Mutating a minibinder against a DUF1413 domain-containing protein

The target is a DUF1413 domain-containing protein from Bacillota.

Target sequence: MIITSETSLSDLFEIAIKATKDLSPNEEFIVKDLFRGFEWNRIPKGNRTKLGSQFFTYVNSNKCENIIALGKTAQNQQRYKSTI

Starting binder sequence: SVAARLERARQILLERAAQAPSEEGVVELIKSFLEKNDRLLEGVDIGDLQDVIAEVLRRFRAAQ

A model of the two together, with the target as the first chain:
Amino acid sequence: MIITSETSLSDLFEIAIKATKDLSPNEEFIVKDLFRGFEWNRIPKGNRTKLGSQFFTYVNSNKCENIIALGKTAQNQQRYKSTI
Amino acid sequence: SVAARLERARQILLERAAQAPSEEGVVELIKSFLEKNDRLLEGVDIGDLQDVIAEVLRRFRAAQ
Repeated sequence: MIITSETSLSDLFEIAIKATKDLSPNEEFIVKDLFRGFEWNRIPKGNRTKLGSQFFTYVNSNKCENIIALGKTAQNQQRYKSTI
Repeated sequence: SVAARLERARQILLERAAQAPSEEGVVELIKSFLEKNDRLLEGVDIGDLQDVIAEVLRRFRAAQ
């Protein structure tokens, strides 16, 4: 799927989830890392906020067993780690 | 102001979560809120919004 400024939040979330399947055990990341740089730049800032919040909600839910939330970066971005 | 909008978002989410029947219901209301509230969330810092979400989930779990 080609990401544009019009790509829905639902599609962006699914892309992010699929990207996490390529992580190695103990690999740390922020949501931005799940996209190529040019893809991330296409996402409107409001949708980056919503995507990051939806991803955080998923990770903090009982349904997510393979990612844990860590602390935040100096730029106030949530860090995560793959557990598998 | 951004601070006022964040506080309003916090109040809405806490009020709705208090009525949710399950944690899955809280997760779904958060997702719906994020999808529907462009104006309220404009300019809101992602880290601050995540702190609100963490508080909402923590309070729901404590009330169970």

All structures and outcomes here are computed predictions that have not been checked by experiment.

1. Q: True or false: I30N+D38A strengthens predicted binding to the target. A: False; predicted binding gets far weaker, and the starting design remains the parent sequence. In the parent, binder Ile30 rests against target Thr57, and Asp38, in a binder loop, forms a salt bridge with target Lys50. The mutations remove a hydrophobic side chain and a charge together. The variant cannot be placed reliably on the target, so its contacts are unknown.

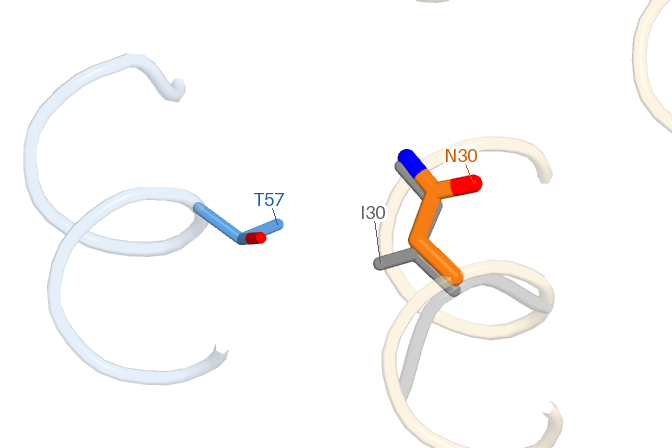
I30N near target Thr57, with the variant overlaid on the parent's pose, the old side chain in gray, the new one in orange and the target residue in blue. Only one of the repeated predictions is pictured each time, with dashes for its possible hydrogen bonds; the description keeps to bonds found in a majority of the models.

2. Q: Which direction does predicted affinity move with R61P? A: Sharply downward. Arg61, in the binder's third helix, hydrogen-bonds to the backbone of target Asn60, whereas proline makes no lasting contact. Proline also lacks the backbone NH that a helix relies on, so the damage may come mainly from disturbing the helix.

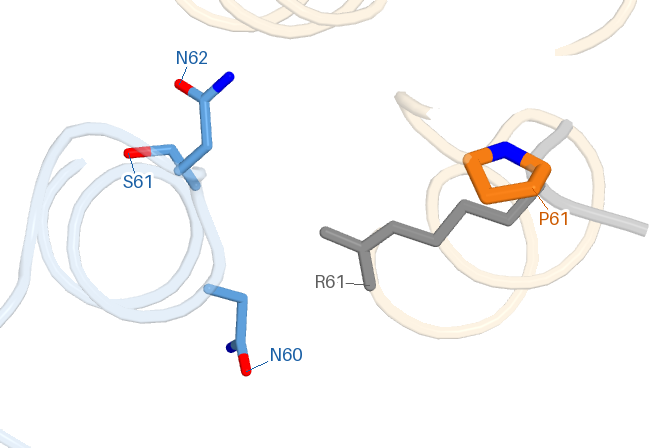
R61P beside target Asn60, Ser61 and Asn62.

3. Q: Could you tell me whether the I53V variant is expected to lose or gain affinity relative to the parent sequence? A: It is expected to lose affinity. Binder Ile53, in the third helix, lies against target Ser53, Phe56 and Thr57. Valine, one carbon smaller, keeps target Phe56 and Thr57 but misses Ser53, suggesting that reach matters here.

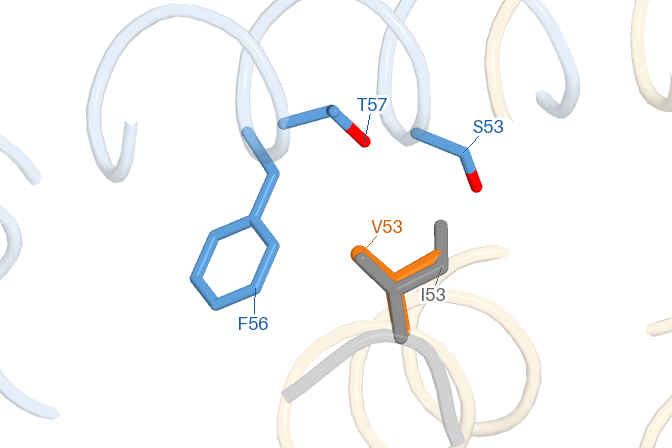
I53V with target Ser53, Phe56 and Thr57.

4. Q: Would you rate K31I+D38K as positive, negative or null for predicted affinity? A: Strongly negative, most likely. In the binder's second helix, Ile31 settles against target Gln54, which lysine only grazes, and Glu24 gains contact with target Lys63. However, D38K replaces the salt bridge to target Lys50 with a glancing contact between like charges. That reversal plausibly outweighs the added packing, though neither mutation is tested alone.

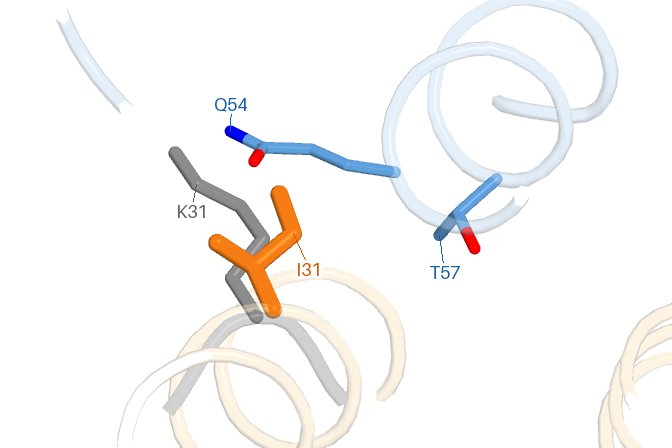
K31I with target Gln54 and Thr57.

5. Q: True or false: D48A+D51Q strengthens modelled binding. A: False; modelled binding gets weaker. In the binder's third helix, Asp48 skims target Lys72 and Asn76, while Asp51 forms a salt bridge with that lysine. Neither replacement holds a contact, and the hydrogen bonds from binder Asp45 to target Asn76 and from the binder's Gly47 backbone to target Lys72 also disappear. Acidic side chains seem to steady this region, and new packing at target Asn62 and Lys63 does not compensate.

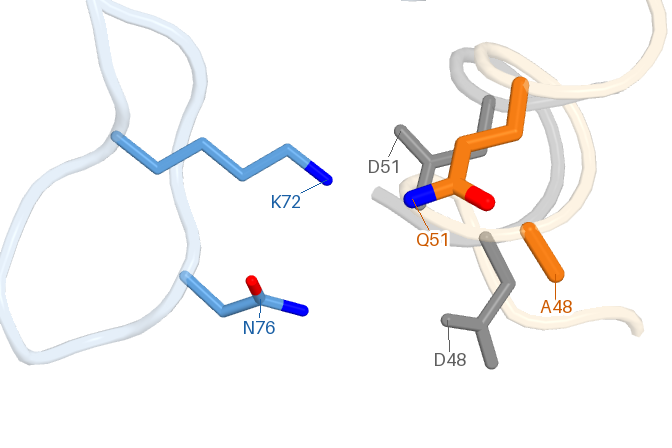
D48A+D51Q near target Lys72 and Asn76.

6. Q: Which way does computed affinity move with L57D? A: Far downward. Leu57, in the binder's third helix, only brushes target Asn60, as does aspartate. Binder Ile53 loses contact with target Thr57, while the binder's Val44 backbone gains a hydrogen bond to target Thr49. These shifts hardly explain so large a drop; partly burying an unpaired charge may be the cost.

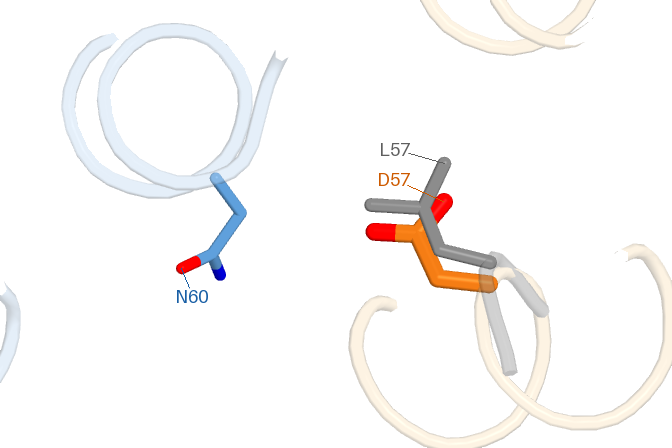
L57D beside target Asn60.

7. Q: Does the L49K+I53K variant lose or gain predicted affinity relative to the parent sequence? A: It is predicted to lose a great deal. In the binder's third helix, Leu49 and Ile53 both lean on target Ser53, and the isoleucine also covers target Phe56 and Thr57. No dependable bound arrangement emerges for the variant. Lysines are probably costly to pull out of water into this closely packed area.

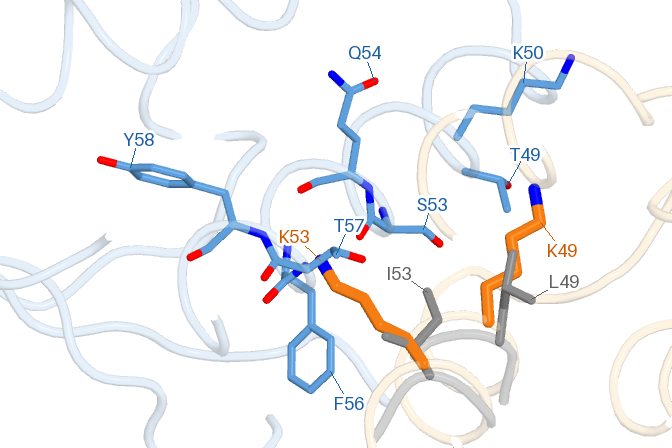
L49K+I53K overlaid on the parent's pose, with target residues including Ser53, Phe56 and Thr57.

8. Q: Is L57F positive, negative or null for predicted affinity? A: Positive, most likely, and L57F joins the parent sequence. Where leucine scarcely reaches target Asn60, binder Phe57 sits against both target Thr57 and Asn60. Binder Ile53 gives up its contact with target Thr57, but the broad aromatic ring appears to more than make up for it by filling space that leucine leaves open.

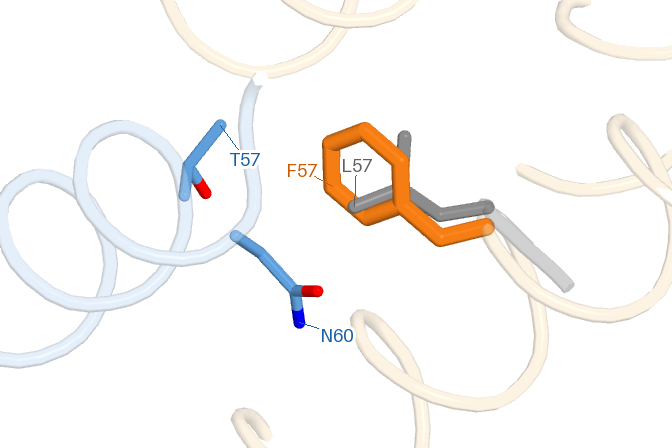
L57F with target Thr57 and Asn60.

9. Q: True or false: L34D+I46E strengthens predicted binding. A: True, predicted binding improves greatly, and both mutations are carried forward. In the binder's second helix, Asp34 keeps leucine's backbone hydrogen bond to target Lys50. It trades packing against target Ser53 and Gln54 for packing against Lys50 and a hydrogen bond to Ser53. In the third helix, binder Glu46 retains isoleucine's contact with target Gly52 but not Thr49, and binder Leu49 leaves target Ser53. Extra negative charge may suit this lysine-bearing surface, but the contacts do not reveal which mutation is responsible.

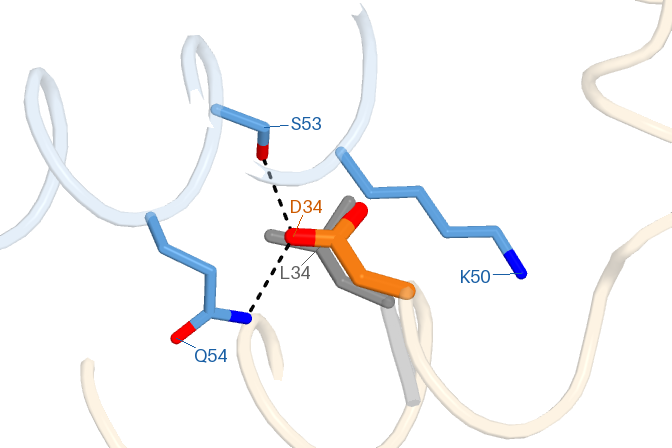
L34D with target Lys50, Ser53 and Gln54.

10. Q: Which direction does modelled affinity move with K31F+D34L? A: Upward, and this variant becomes the parent sequence. Binder Lys31 only grazes target Gln54, whereas Phe31 spreads across target Phe13, Gln54 and Thr57. Binder Leu34 returns to its original contacts, the binder's Asn37 backbone bonds to target Lys50, and binder Ile53 regains target Thr57. The ring's wider coverage is a plausible source of the gain, although the reversion may contribute too.

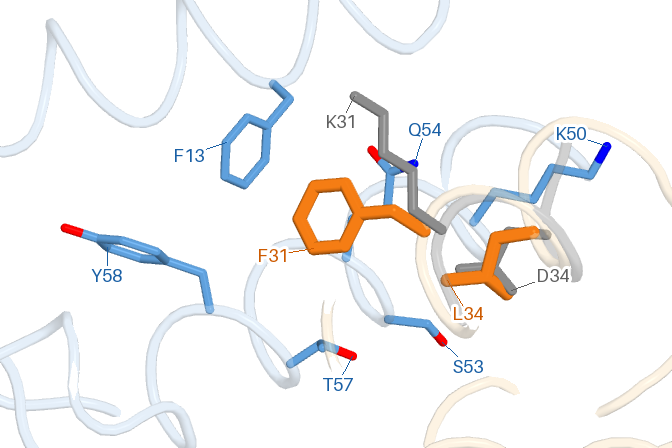
K31F+D34L with target residues including Phe13, Lys50, Gln54 and Thr57.

11. Q: Could you tell me whether L41E+E46V loses or gains predicted affinity against the parent sequence? A: It is predicted to lose affinity. Leu41, in a binder loop, lightly touches target Lys50, while Glu41 meets target Gly46. Binder Val46 contacts target Thr49 and Gly52, just as Glu46 does in the current parent. The salt bridge from binder Asp38 to target Lys50 disappears, and either this or the charge removed at binder position 46 could account for the decline.

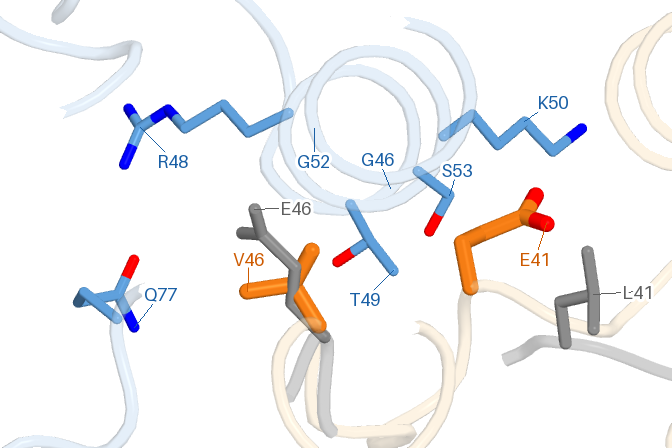
L41E+E46V with target residues including Gly46, Thr49, Lys50 and Gly52.

12. Q: How does D51K+I53H rate for predicted affinity: positive, negative or null? A: Strongly negative, most likely. Binder Lys51 cannot keep aspartate's salt bridge to target Lys72, and binder His53 exchanges isoleucine's broad packing for a hydrogen bond to target Thr57. Binder Asn37, Asp45 and Gly47 lose their hydrogen bonds too, although contacts appear at target Leu9 and Asn62. Charge reversal and poorer fit may both contribute.

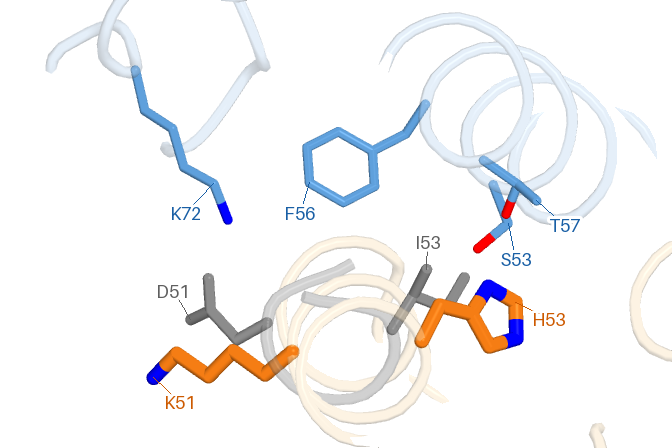
D51K+I53H with target Ser53, Phe56, Thr57 and Lys72.

13. Q: True or false: E24D+V27F strengthens computed binding. A: False; computed binding is essentially unchanged, so the parent sequence stays. In the binder's second helix, Asp24 preserves glutamate's salt bridge to target Lys63 without its packing. Binder Phe27 extends valine's contact with target Thr57 to Tyr58, Ser61 and Lys63, but binder Glu23 lets go of target Asn62. The gains and losses may simply cancel.

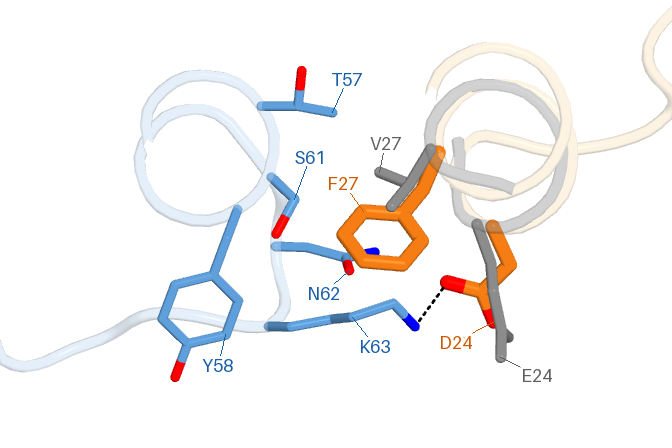
E24D+V27F with target Thr57, Tyr58, Ser61, Asn62 and Lys63.

14. Q: Where does predicted affinity go with I30V+F31I? A: Downward. Binder Val30 still meets target Thr57, as isoleucine does. Binder Ile31, however, keeps only target Gln54, giving up the ring's contacts with target Phe13 and Thr57. This points to the value of an aromatic side chain at binder position 31, though shrinking its neighbor could also matter.

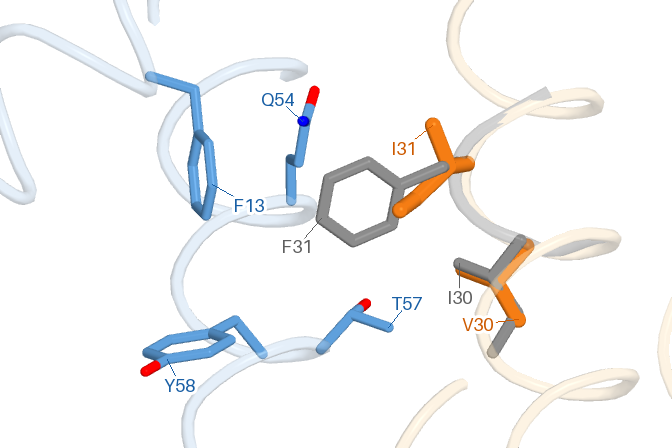
I30V+F31I with target Phe13, Gln54, Thr57 and Tyr58.

15. Q: Is the R61Q variant expected to lose or gain affinity relative to the parent sequence? A: Neither gain nor loss is expected, and binder Arg61 stays. Glutamine drops the hydrogen bond to the backbone of target Asn60, while binder Glu23 shifts its bond to the backbone of target Asn62. Arginine's bond therefore looks dispensable, which supports helix disruption as the trouble with proline in trial 2.

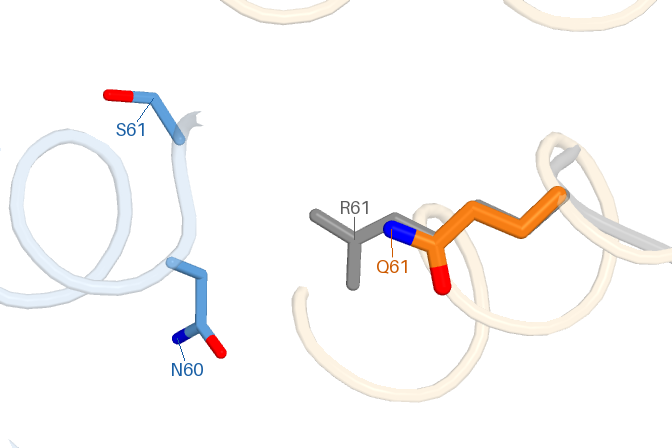
R61Q beside target Asn60 and Ser61.

16. Q: Would you rate I53E as positive, negative or null for modelled affinity? A: Null, most likely, and the mutation is not kept. Like isoleucine, binder Glu53 lies against target Ser53 and Phe56, and it hydrogen-bonds to target Ser53 and Thr57. Binder Glu23 also gains a bond to the backbone of target Asn62. Glutamate seems long enough to preserve packing, while the target's hydroxyl groups may offset the cost of burying its charge.

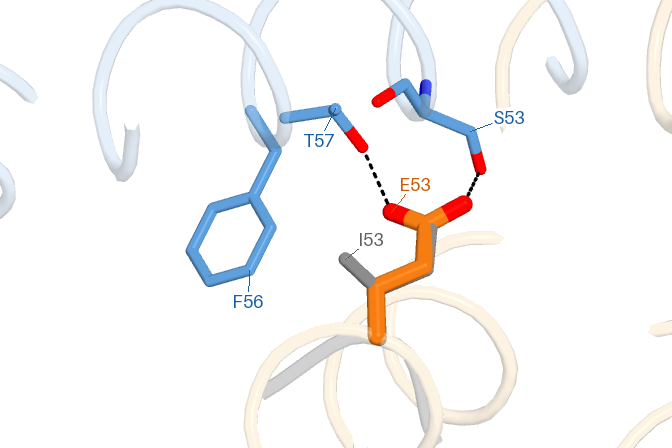
I53E with target Ser53, Phe56 and Thr57.

17. Q: True or false: L49H+Q50N strengthens predicted binding. A: False; predicted binding gets weaker. Binder Leu49 rests on target Ser53 in the current parent, but histidine hardly reaches it. Next door, binder Asn50 keeps glutamine's contact with target Phe56, yet bonds to target Ser53 instead of the Gly52 backbone. Backbone bonds from binder Leu34 and Asn37 to target Lys50 vanish, as does packing at target Thr49. New contacts at target Leu9 and Gln54 apparently fail to repay these losses.

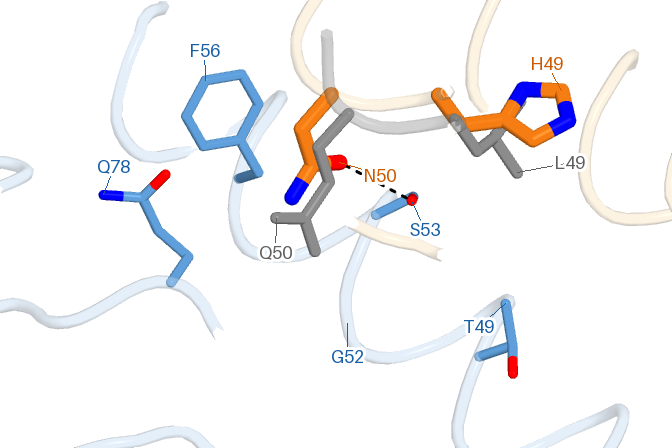
L49H+Q50N with target Thr49, Gly52, Ser53, Phe56 and Gln78.

18. Q: Which direction does predicted affinity move with E35D? A: Nowhere; it stays about level, and the parent sequence is retained. Glu35, in the binder's second helix, skims target Leu9, Lys50 and Gln54, while aspartate settles against Leu9. The binder's Phe31 backbone gains a hydrogen bond to target Gln54 as its Asn37 backbone loses one to target Lys50, which looks like an even trade.

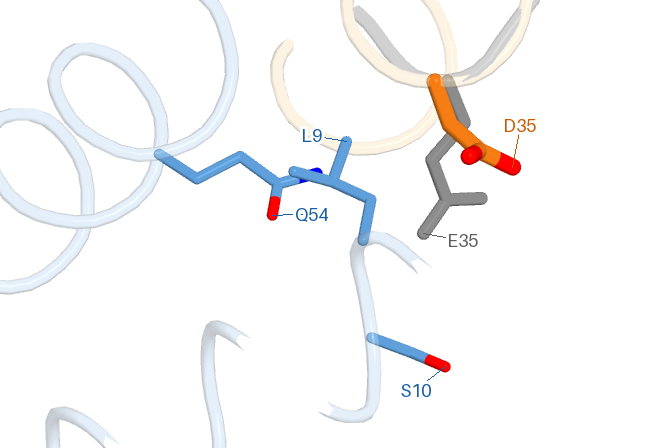
E35D with target Leu9, Ser10 and Gln54.

19. Q: Could you tell me whether I30Q+E46H loses or gains computed affinity relative to the parent sequence? A: It loses computed affinity. Binder Gln30 keeps isoleucine's contact with target Thr57 and adds a hydrogen bond. Binder His46 retains target Thr49, swaps Gly52 for Gln77 and bonds to the target's Asn76 backbone. Elsewhere, a bond forms to target Gln54 while others to target Asn62 and Lys50 break. The new polar contacts may be worth less than the hydrophobic side chain and negative charge they replace.

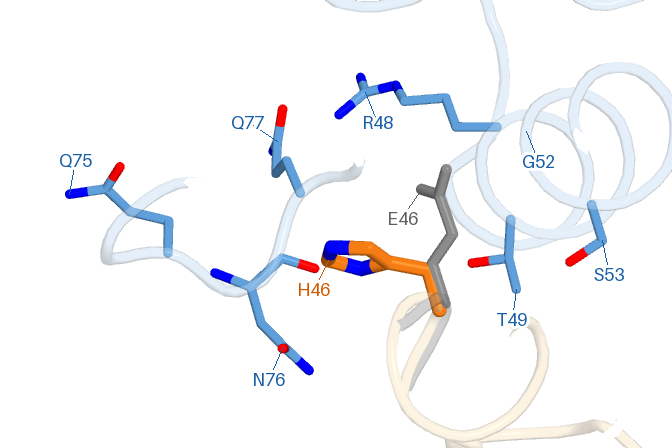
E46H with target residues including Thr49, Gly52, Asn76 and Gln77.

The best design overall comes from trial 10. It carries K31F+I46E+L57F and is predicted to bind far better than the starting design.

Final binder sequence: SVAARLERARQILLERAAQAPSEEGVVELIFSFLEKNDRLLEGVDEGDLQDVIAEVFRRFRAAQ

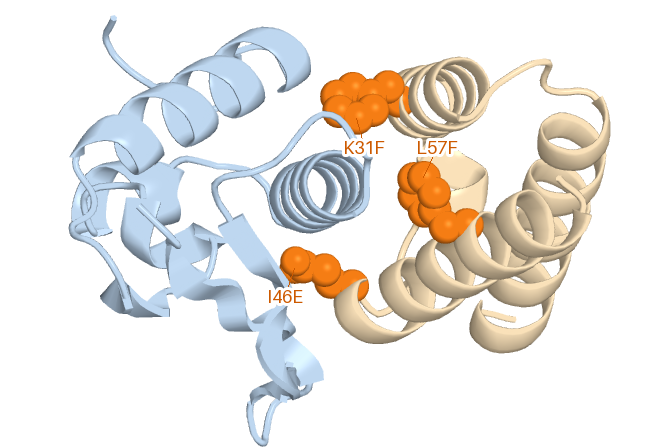
The final complex, with the target in pale blue, the binder in pale orange and side chains that differ from the start as orange spheres.

For this target, the predictions favor a binder whose second and third helices cover the helical surface around target Ser53, Gln54, Phe56 and Thr57. Phenylalanine suits binder position 57, where it helps on its own, and probably position 31, where it reaches target Phe13. Binder Ile30, Leu34, Leu49 and Gln50 fill out this patch, though they are only changed in pairs, and aspartate is also accommodated at 34. Binder position 53 appears to need a side chain that spans target Ser53 and Phe56, as isoleucine and glutamate do.

Around that patch, the predictions favor acidic residues: binder Asp38 facing target Lys50, binder Asp51 facing target Lys72, and probably binder Glu46 beside target Thr49 and Gly52. Every variant that removes one of these fares worse, although each also carries another mutation. The binder's conservative E35D and its R61Q make little difference, as does E24D+V27F.

The changes to avoid in the binder, going by these predictions, are proline at helical position 61, aspartate at 57 and valine at 53, and probably also lysine in place of the salt-bridging aspartates or within the packed center.